Scientist: The target is an archaeal thioredoxin, with this sequence: MSSPEATSAPIHVESSDHLDELITDHEVVLVDYHAEWCGPCKMLEPTVEEIAEETDAVVAKVDIDELQELARSQQIRSVPTLQFYAHGEQLKEVIGVQSKEDLVDIIDAAA

The starting nanobody, numbered sequentially along its chain, is: EVQLVESGGGLVQPGGSLTLSCAASGFTSRIYLTAWYRQAPGKKRELVAGIYYDGSATYADSVKGRFTISRDNAKNSVYLQMNSLRAEDTAVYYCAAYLLTPDGTGLPLYWGQGTLVTVSS

Here is the predicted structure of the unmutated complex.
């Protein structure tokens, strides 16, 4: 059972199954692959926090050092990497820091 | 493509020391972070130590005070000085490099092939 309030801030993904549930249960999901040591990832944090707060998209954050097998299976070779899902299907992947406007445009087109 | 070659692994007694080196070549952009990871049999690969381009360093709690990471820019090499080695330090040690894309937006990741460290009496 999901709650709209639970989607107003980025969600820390705890497992591959947890990510699958988010992608299945929500219409639009933005997955942010990141790491603690990653400066550009920290630059992106305020942007993805605003997206979680201001749009209907669920923001799911995956730490690549915590979920190593998930990151490997998704062939994550750079951080940050952003993947957009709509209705359970991956629509787009973008590499590196992006502007809020560009990310919102992708989300709006997915809705 | 960036190539990372680790060396310096071997067999050492508990309490001993080893120096690992990671020689990097093929950069097309600045290295943001060079890190050592290790993987013991049946365990996840774990971050051991890293050195940022500005010279600042980070260490896993399990190695603080025993390991020191350093860099020689003239040789494009990063070193891990490992002192007071313990049996639990036995692992394959991997060098990883996180490059900074020219526009500063991302950190592509490259791995070496690893060097084995065995700590045994």
């Amino acid at each position: 059972m999901s709650s709209p309030e639970a989607t107003s801030a980025p969600i820390h993904v705890e497992s591959s199954d947890h990510l699958d549930e988010l992608i299945t249960d929500h219409e639009v999901v933005l997955v942010d692959y990141h790491a603690e040591w990653c400066g550009p990832c920290k630059m992106l944090e305020p942007t993805v926090e605003e997206i979680a707060e201001e749009t209907d998209a669920v923001v799911a954050k995956v730490d690549i050092d915590e979920l190593q097998e998930l990151a490997r299976s998704q062939q994550i070779r750079s951080v940050p990497t952003l993947q957009f899902y709509a209705h359970g299907e991956q629509l787009k992947e973008v590499i590196g820091v992006q502007s809020k406007e560009d990310l919102v445009d992708i989300i709006d087109a997915a809705a | 493509e960036v190539q990372l070659v680790e060396s310096g692994g071997g067999l050492v007694q508990p309490g001993g020391s080893l120096t690992l080196s990671c020689a990097a070549s093929g950069f097309t952009s600045r290295i943001y972070l060079t890190a050592w990871y290790r993987q013991a049999p049946g365990k996840k690969r774990e971050l051991v130590a890293g050195i940022y381009y500005d010279g600042s360093a980070t260490y896993a709690d399990s190695v603080k005070g025993r390991f020191t990471i350093s860099r020689d820019n003239a040789k494009n090499s990063v070193y891990l000085q490992m002192n007071s080695l313990r049996a639990e330090d036995t692992a394959v040690y991997y060098c990883a490099a996180y490059l900074l894309t020219p526009d500063g937006t991302g950190l592509p990741l490259y791995w070496g092939q690893g060097t084995l460290v065995t700590v045994s009496s």

Colleague: All structures and binding outcomes discussed here are computed predictions, not measurements.

Scientist: What does T to L at position 105, in the binder's CDR3 loop, do?

Colleague: Predicted affinity is about the same. T105 rests against target G96 and V97 and forms a backbone-to-backbone hydrogen bond with V97. Leucine keeps both interactions with V97 and gives up the packing against G96 at no apparent cost. The parent sequence keeps threonine.

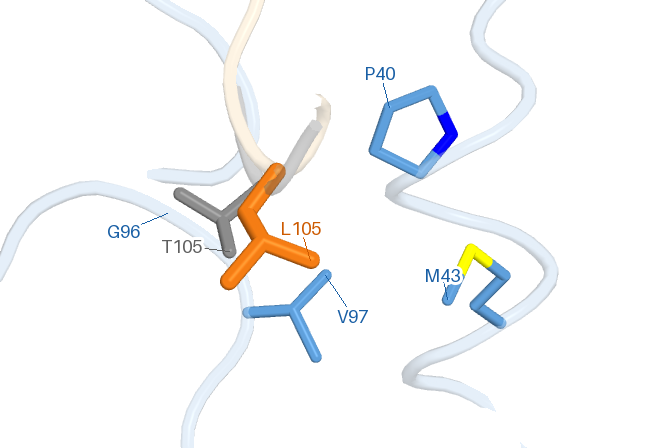
T to L at binder position 105, with the old side chain in gray, the new one in orange and target P40, M43, G96 and V97 in blue. Only one of the repeated predictions is pictured each time, with dashes for its possible hydrogen bonds; the text follows the consensus of the predictions, so the two can differ.

Scientist: And L to N at position 109, further along CDR3?

Colleague: That variant is predicted to bind far worse. L109 makes a backbone-to-backbone hydrogen bond with target R77, but with asparagine no reliable binding arrangement emerges. Asparagine has the same backbone groups, so the nonpolar side chain probably helps hold this stretch in place. Leucine stays.

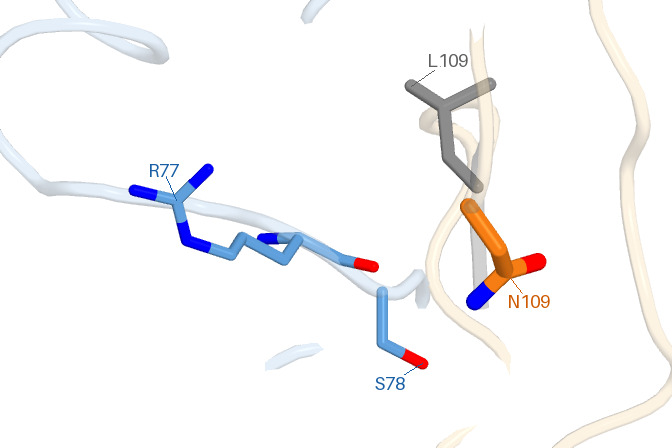
L to N at position 109, with the variant overlaid on the earlier design's pose beside target R77 and S78.

Scientist: What about G to Y at position 106, in the same loop?

Colleague: Predicted affinity decreases sharply, so glycine remains. G106 lies in light contact with target P40, S78, V79, P80 and G96, whereas the tyrosine variant cannot be placed with confidence. A large ring may simply not fit among those neighbours.

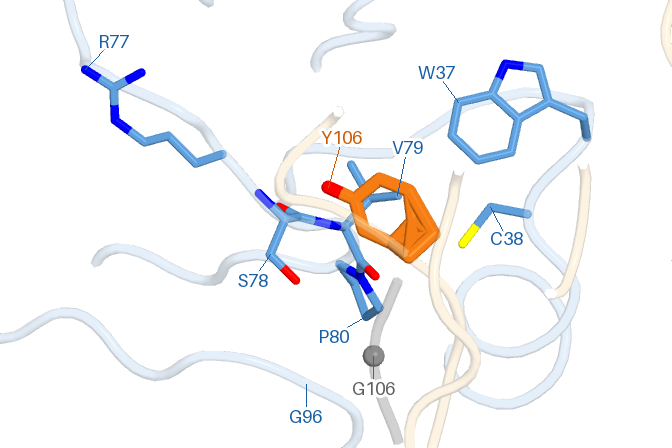
G to Y at position 106, superimposed on the earlier design's pose near target residues including S78, V79, P80 and G96.

Scientist: How does G to T at position 106 compare?

Colleague: It leaves predicted binding essentially unchanged. Where glycine only grazes the target, threonine packs against target I95, and binder P108 gains contact with target S78. A modest side chain seems to fit, but the added contacts bring no advantage, and the replacement is not carried forward.

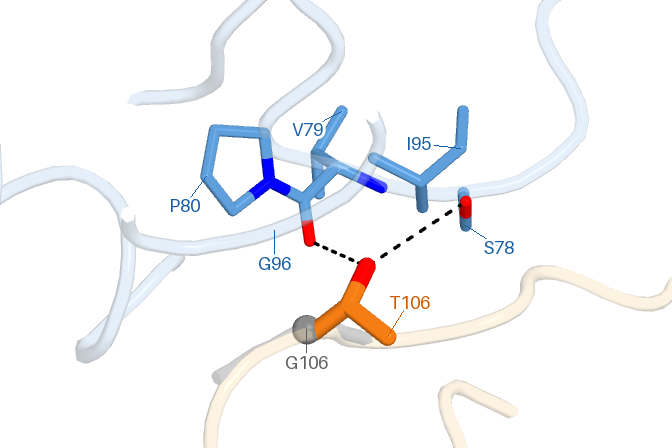
G to T at position 106, with target S78, V79, P80, I95 and G96.

Scientist: What happens with P to K at position 108, also in CDR3?

Colleague: Predicted affinity increases greatly, and this variant becomes the parent sequence. Lysine, like proline, only brushes target R77 and S78. The changes are next door: binder L109 now packs against target W37, R77 and S78, while binder L107 loses its packing against target V79. Proline restricts backbone geometry, so removing it may let the loop settle more favorably.

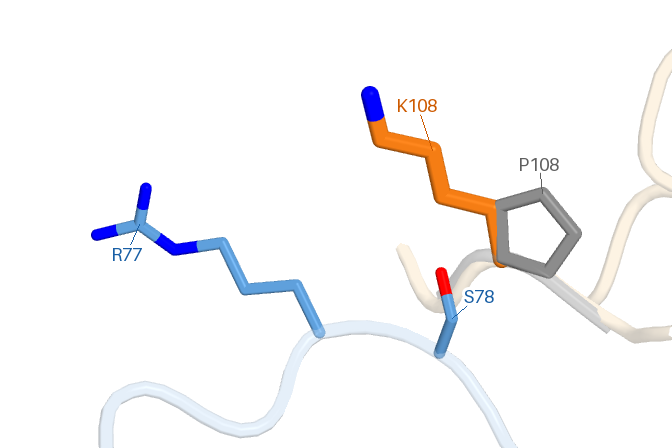
P to K at position 108, beside target R77 and S78.

Scientist: With K108 in place, what does T to Y at position 105 give?

Colleague: It is predicted to weaken binding, so threonine stays. Tyrosine preserves the backbone hydrogen bond and packing with target V97 but no longer lies against target G96. Leucine loses that same contact without penalty, so the bulk of the rigid ring is a more plausible cause.

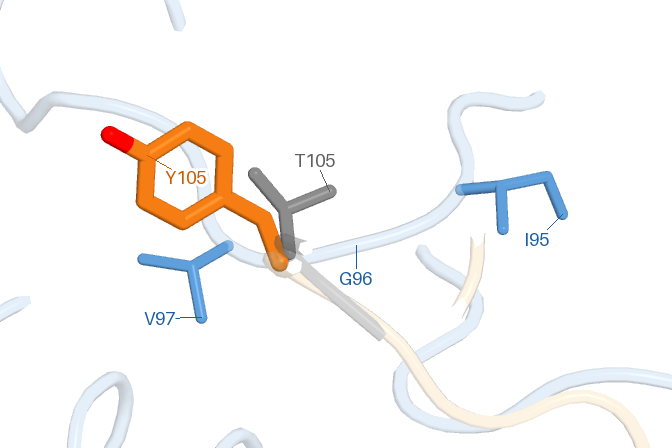
T to Y at position 105, with target I95, G96 and V97.

Scientist: And T to M at position 105?

Colleague: The variant is predicted to bind about as well as the parent sequence, which is retained. Methionine reproduces threonine's packing against target G96 and V97 and its backbone bond to V97. This suggests that the hydroxyl is dispensable and that a flexible chain can be accommodated.

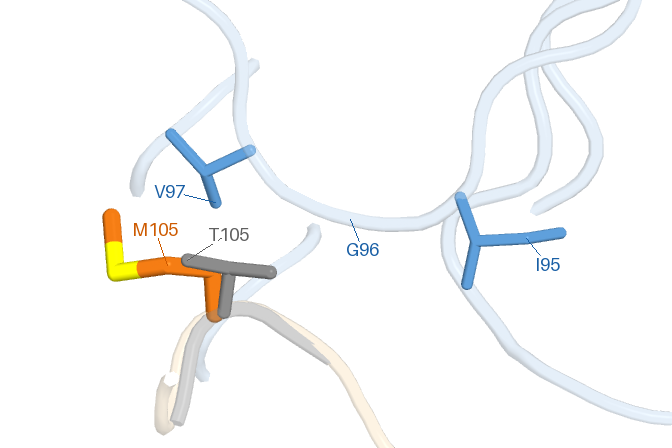
T to M at position 105, with target I95, G96 and V97.

Scientist: Near the start of CDR3, what about Y to R at position 98?

Colleague: This one is predicted to bind much worse and is set aside. Y98 lies against target W37. With arginine, the binder adopts a different pose, in which R98 hydrogen bonds to the backbone of target Q74 and Q75 and packs against target E93, forming a salt bridge. Those polar contacts apparently cannot make up for the original arrangement, with its aromatic packing on tryptophan.

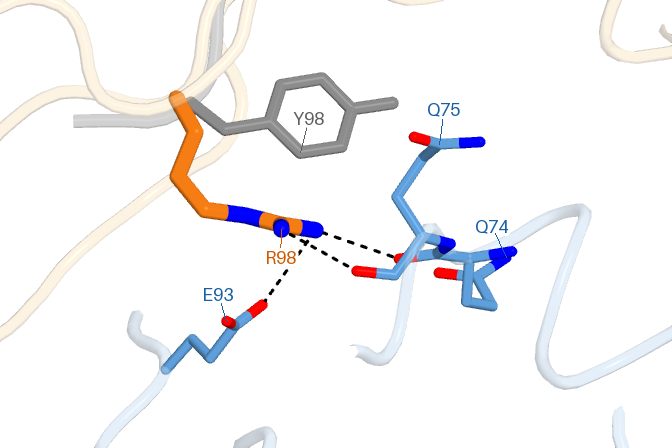
Y to R at position 98, with the old binder overlaid on the new pose near target Q74, Q75 and E93.

Scientist: What is the effect of Y to F at position 32, in CDR1?

Colleague: Predicted affinity decreases steeply. Y32 hydrogen bonds to the backbone of target G39. Phenylalanine lacks the hydroxyl and merely skims target W37 and G39. Since that hydroxyl is the only chemical difference, its bond is probably an important anchor, and tyrosine is kept.

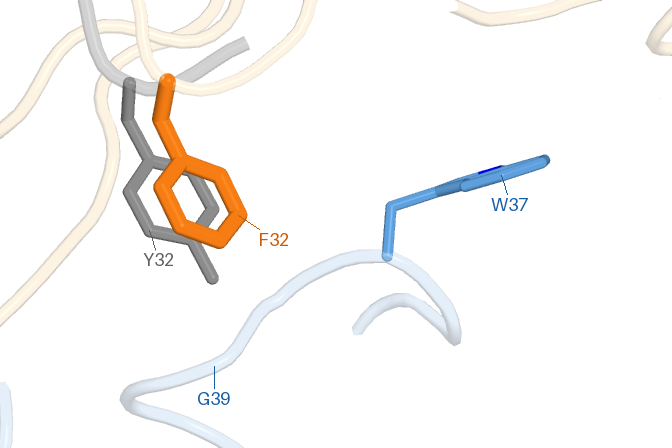
Y to F at position 32, beside target W37 and G39.

Scientist: Back in CDR3, how does G to S at position 106 fare?

Colleague: There is no appreciable change in predicted affinity. Serine keeps glycine's faint contacts with target P40, V79, P80 and G96 and adds an equally faint one with I95. Taken with threonine and tyrosine, this points to a size limit more than a need for glycine itself. The parent sequence is unchanged.

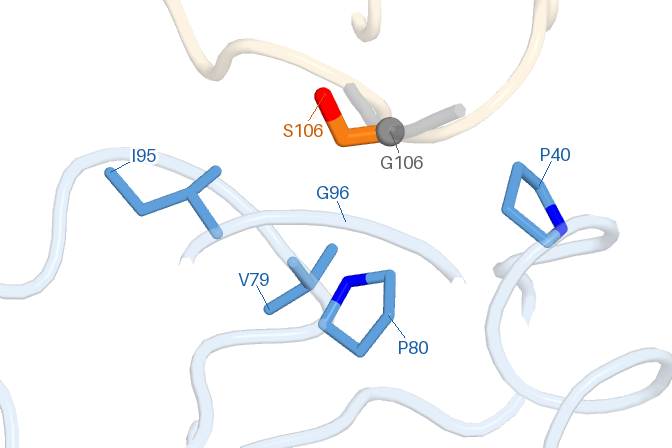
G to S at position 106, with target P40, V79, P80, I95 and G96.

Scientist: What about Y to M at position 52, in CDR2?

Colleague: The replacement is predicted to weaken binding greatly. Both residues make only glancing contact with target W37, but there are losses elsewhere. The binder's framework residue Y37 loses its hydrogen bond to target W37, and binder L109 stops packing against target W37 and R77. Tyrosine may help position the binder around the tryptophan, and it stays.

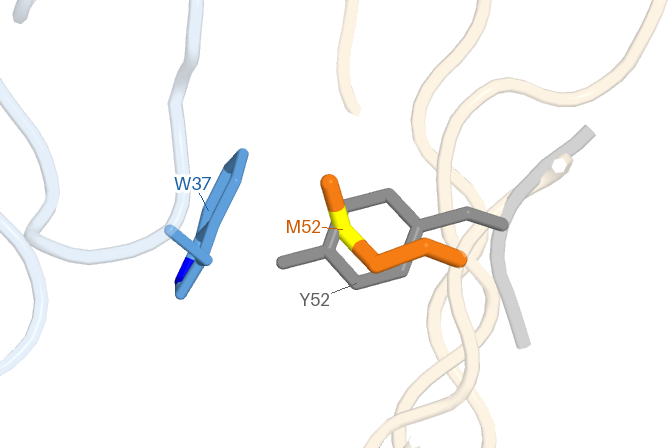
Y to M at position 52, near target W37.

Scientist: And L to F at position 107, in CDR3?

Colleague: It is predicted to bind far worse, so leucine is retained. L107 nestles against target W37, C38 and P40, while its backbone hydrogen bonds to that of target V79. Phenylalanine yields no trustworthy pose. It is also hydrophobic, but its broad, flat ring may be a poor match for that space.

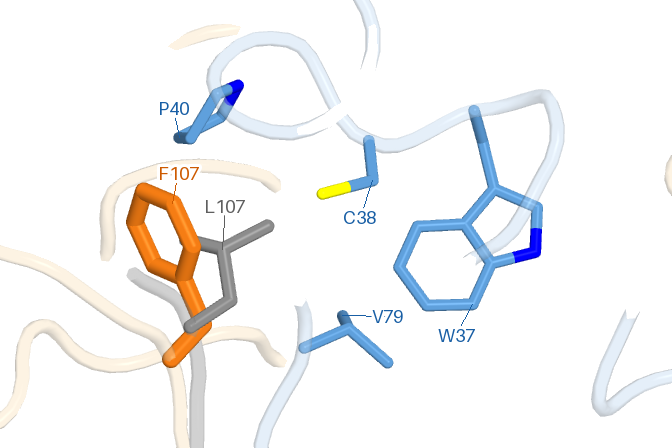
L to F at position 107, with target W37, C38, P40 and V79.

Scientist: What does L to T at position 33, in CDR1, do?

Colleague: Predicted affinity decreases by a large margin. L33 sits against target W37, whereas the shorter, more polar threonine has no consistent contact with the target. Neighbouring binder Y32 also loses its hydrogen bond to target G39. Leucine, which stays, probably both covers the tryptophan and steadies CDR1.

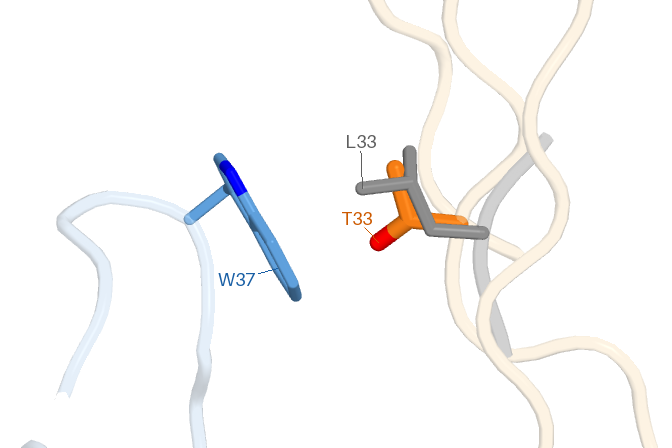
L to T at position 33, near target W37.

Scientist: How about T to L at position 58, in CDR2?

Colleague: That variant is predicted to bind better and becomes the parent sequence. Neither residue makes a lasting contact with the target, and binder L109 actually loses its packing against target W37. The contacts do not explain this gain.

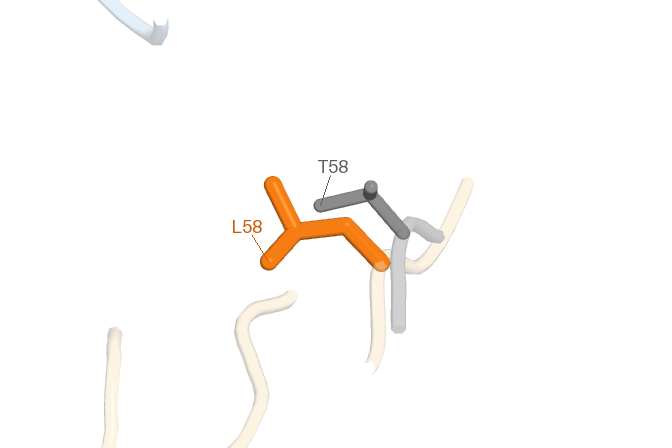
T to L at position 58, with no target residue close enough to be drawn.

Scientist: On that background, what comes of K to Q at position 108?

Colleague: Predicted affinity holds roughly level, so lysine remains. Glutamine hydrogen bonds to target S78 and the backbone of target R77, both of which lysine only brushes. Such bonds may do little more than replace bonds to water. The tie also suggests that the earlier gain here owes more to losing proline than to adding a positive charge.

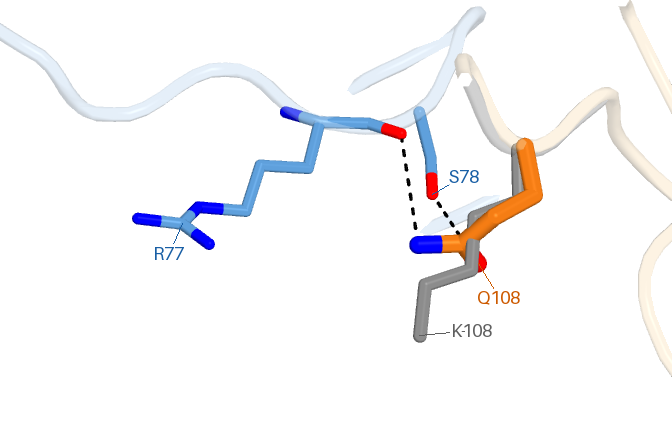
K to Q at position 108, beside target R77 and S78.

Scientist: What about L to S at position 107?

Colleague: Serine is predicted to weaken binding severely and is not kept. Leucine's fit against target W37, C38 and P40, with its backbone bond to V79, gives way to a complex too uncertain to interpret. A small polar residue presumably cannot fill that nonpolar patch. Together with phenylalanine, it suggests that both shape and hydrophobicity matter.

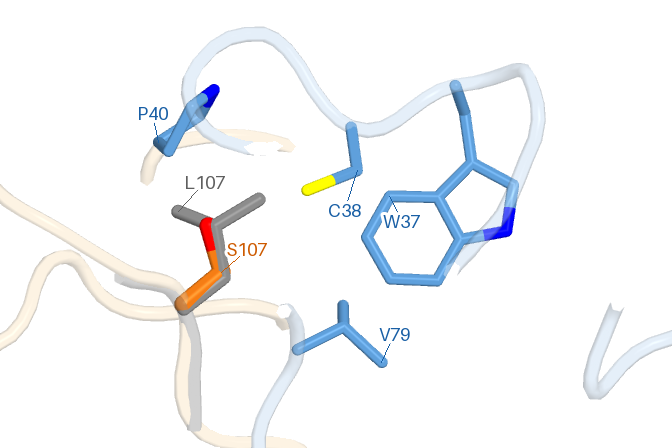
L to S at position 107, with target W37, C38, P40 and V79.

Scientist: And T to V at position 105?

Colleague: Predicted affinity decreases, and threonine stays. Valine is nearly the same shape and retains both the packing against target G96 and V97 and the backbone bond to V97, so the contacts offer no explanation. Nor is the missing hydroxyl a sufficient reason, because leucine and methionine lack it too.

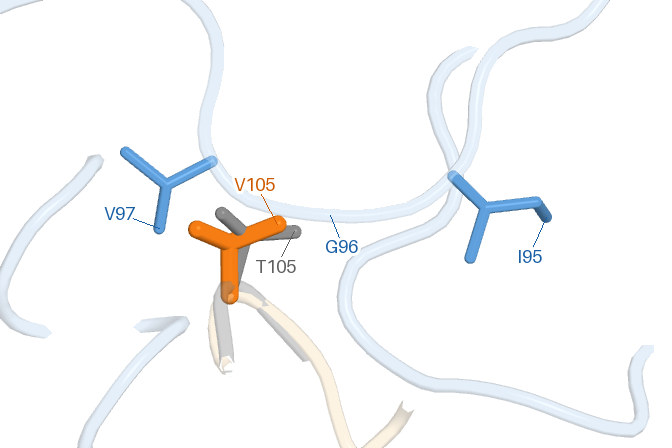
T to V at position 105, with target I95, G96 and V97.

Scientist: What happens with Y to F at position 98?

Colleague: The replacement is predicted to strengthen binding, and it joins the parent sequence. Phenylalanine keeps the packing against target W37, while binder L109 regains contact with that tryptophan and loses its packing against target S78. Given the arginine result, the aromatic ring seems to be what counts, and a less polar one may suit the cluster around W37.

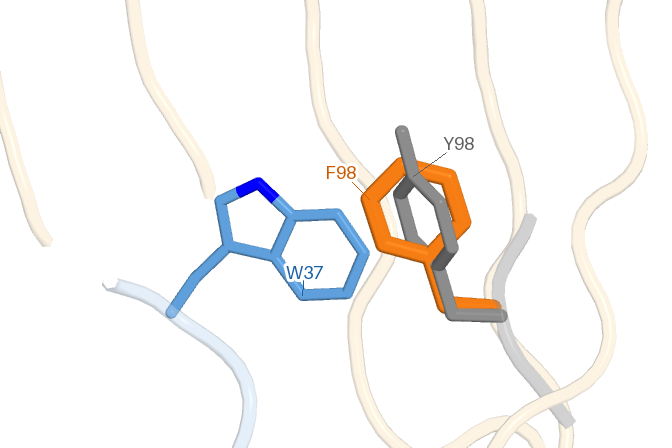
Y to F at position 98, beside target W37.

Scientist: How does L to W at position 58 turn out?

Colleague: It is predicted to bind worse, so leucine stays. In the current parent sequence, L58 just grazes target W37, and tryptophan does no more. Its bulk may be awkward at the edge of the interface, though the contacts show no clear cause.

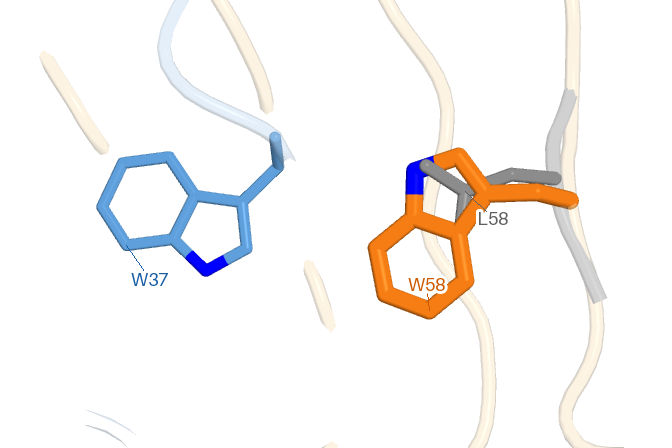
L to W at position 58, near target W37.

Scientist: Which variant is best overall?

Colleague: The one combining P to K at position 108, T to L at position 58 and Y to F at position 98. It is predicted to bind far better than the start, and its interface is modelled with confidence. Its sequence is: EVQLVESGGGLVQPGGSLTLSCAASGFTSRIYLTAWYRQAPGKKRELVAGIYYDGSALYADSVKGRFTISRDNAKNSVYLQMNSLRAEDTAVYYCAAFLLTPDGTGLKLYWGQGTLVTVSS

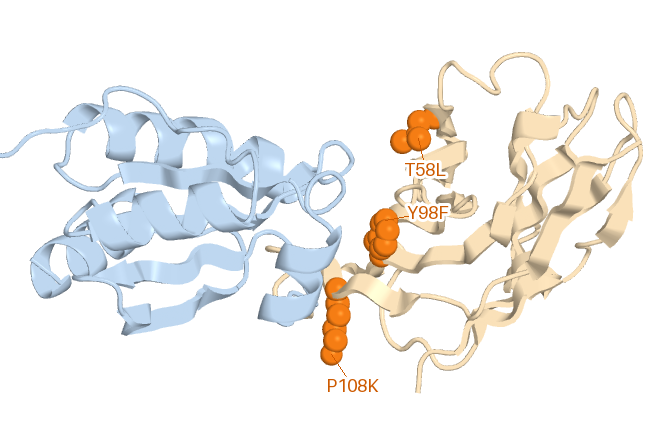
The whole final complex, with the target in pale blue, the binder in pale orange and the side chains that differ from the start as orange spheres.

Scientist: So what does this target want from a binder?

Colleague: The predictions favor a hydrophobic cluster around target W37, built from binder L33, F98, L107 and L109. They prefer leucine at 33, 107 and 109 to every alternative tried, and an aromatic ring at 98, with phenylalanine ahead of tyrosine.

Around that cluster, they favor keeping tyrosine at binder positions 32 and 52. In the final model these hydrogen bond to the backbone of target G39 and W37, respectively. Removing a tyrosine hydroxyl is thus predicted to help at 98, where the ring packs, and to hurt at 32, where the hydroxyl bonds. The framework also takes part, with binder Y37 bonding to target W37 and D65 and binder R45 making a backbone hydrogen bond with target Q68, although no variant tests those positions.

CDR3 attaches through its backbone, with binder positions 105, 107 and 109 bonding to target V97, V79 and R77. Here the predictions accept threonine, leucine or methionine at 105, a small residue at 106, and lysine or glutamine at 108. In CDR2 they favor leucine at 58, for reasons the contacts leave open.

They disfavor polar or charged replacements in the hydrophobic cluster, proline at 108, valine at 105, and the aromatic rings tried at 58, 105, 106 and 107. Preserving the fit around target W37 and the CDR3 backbone bonds appears to count for more than simply adding contacts.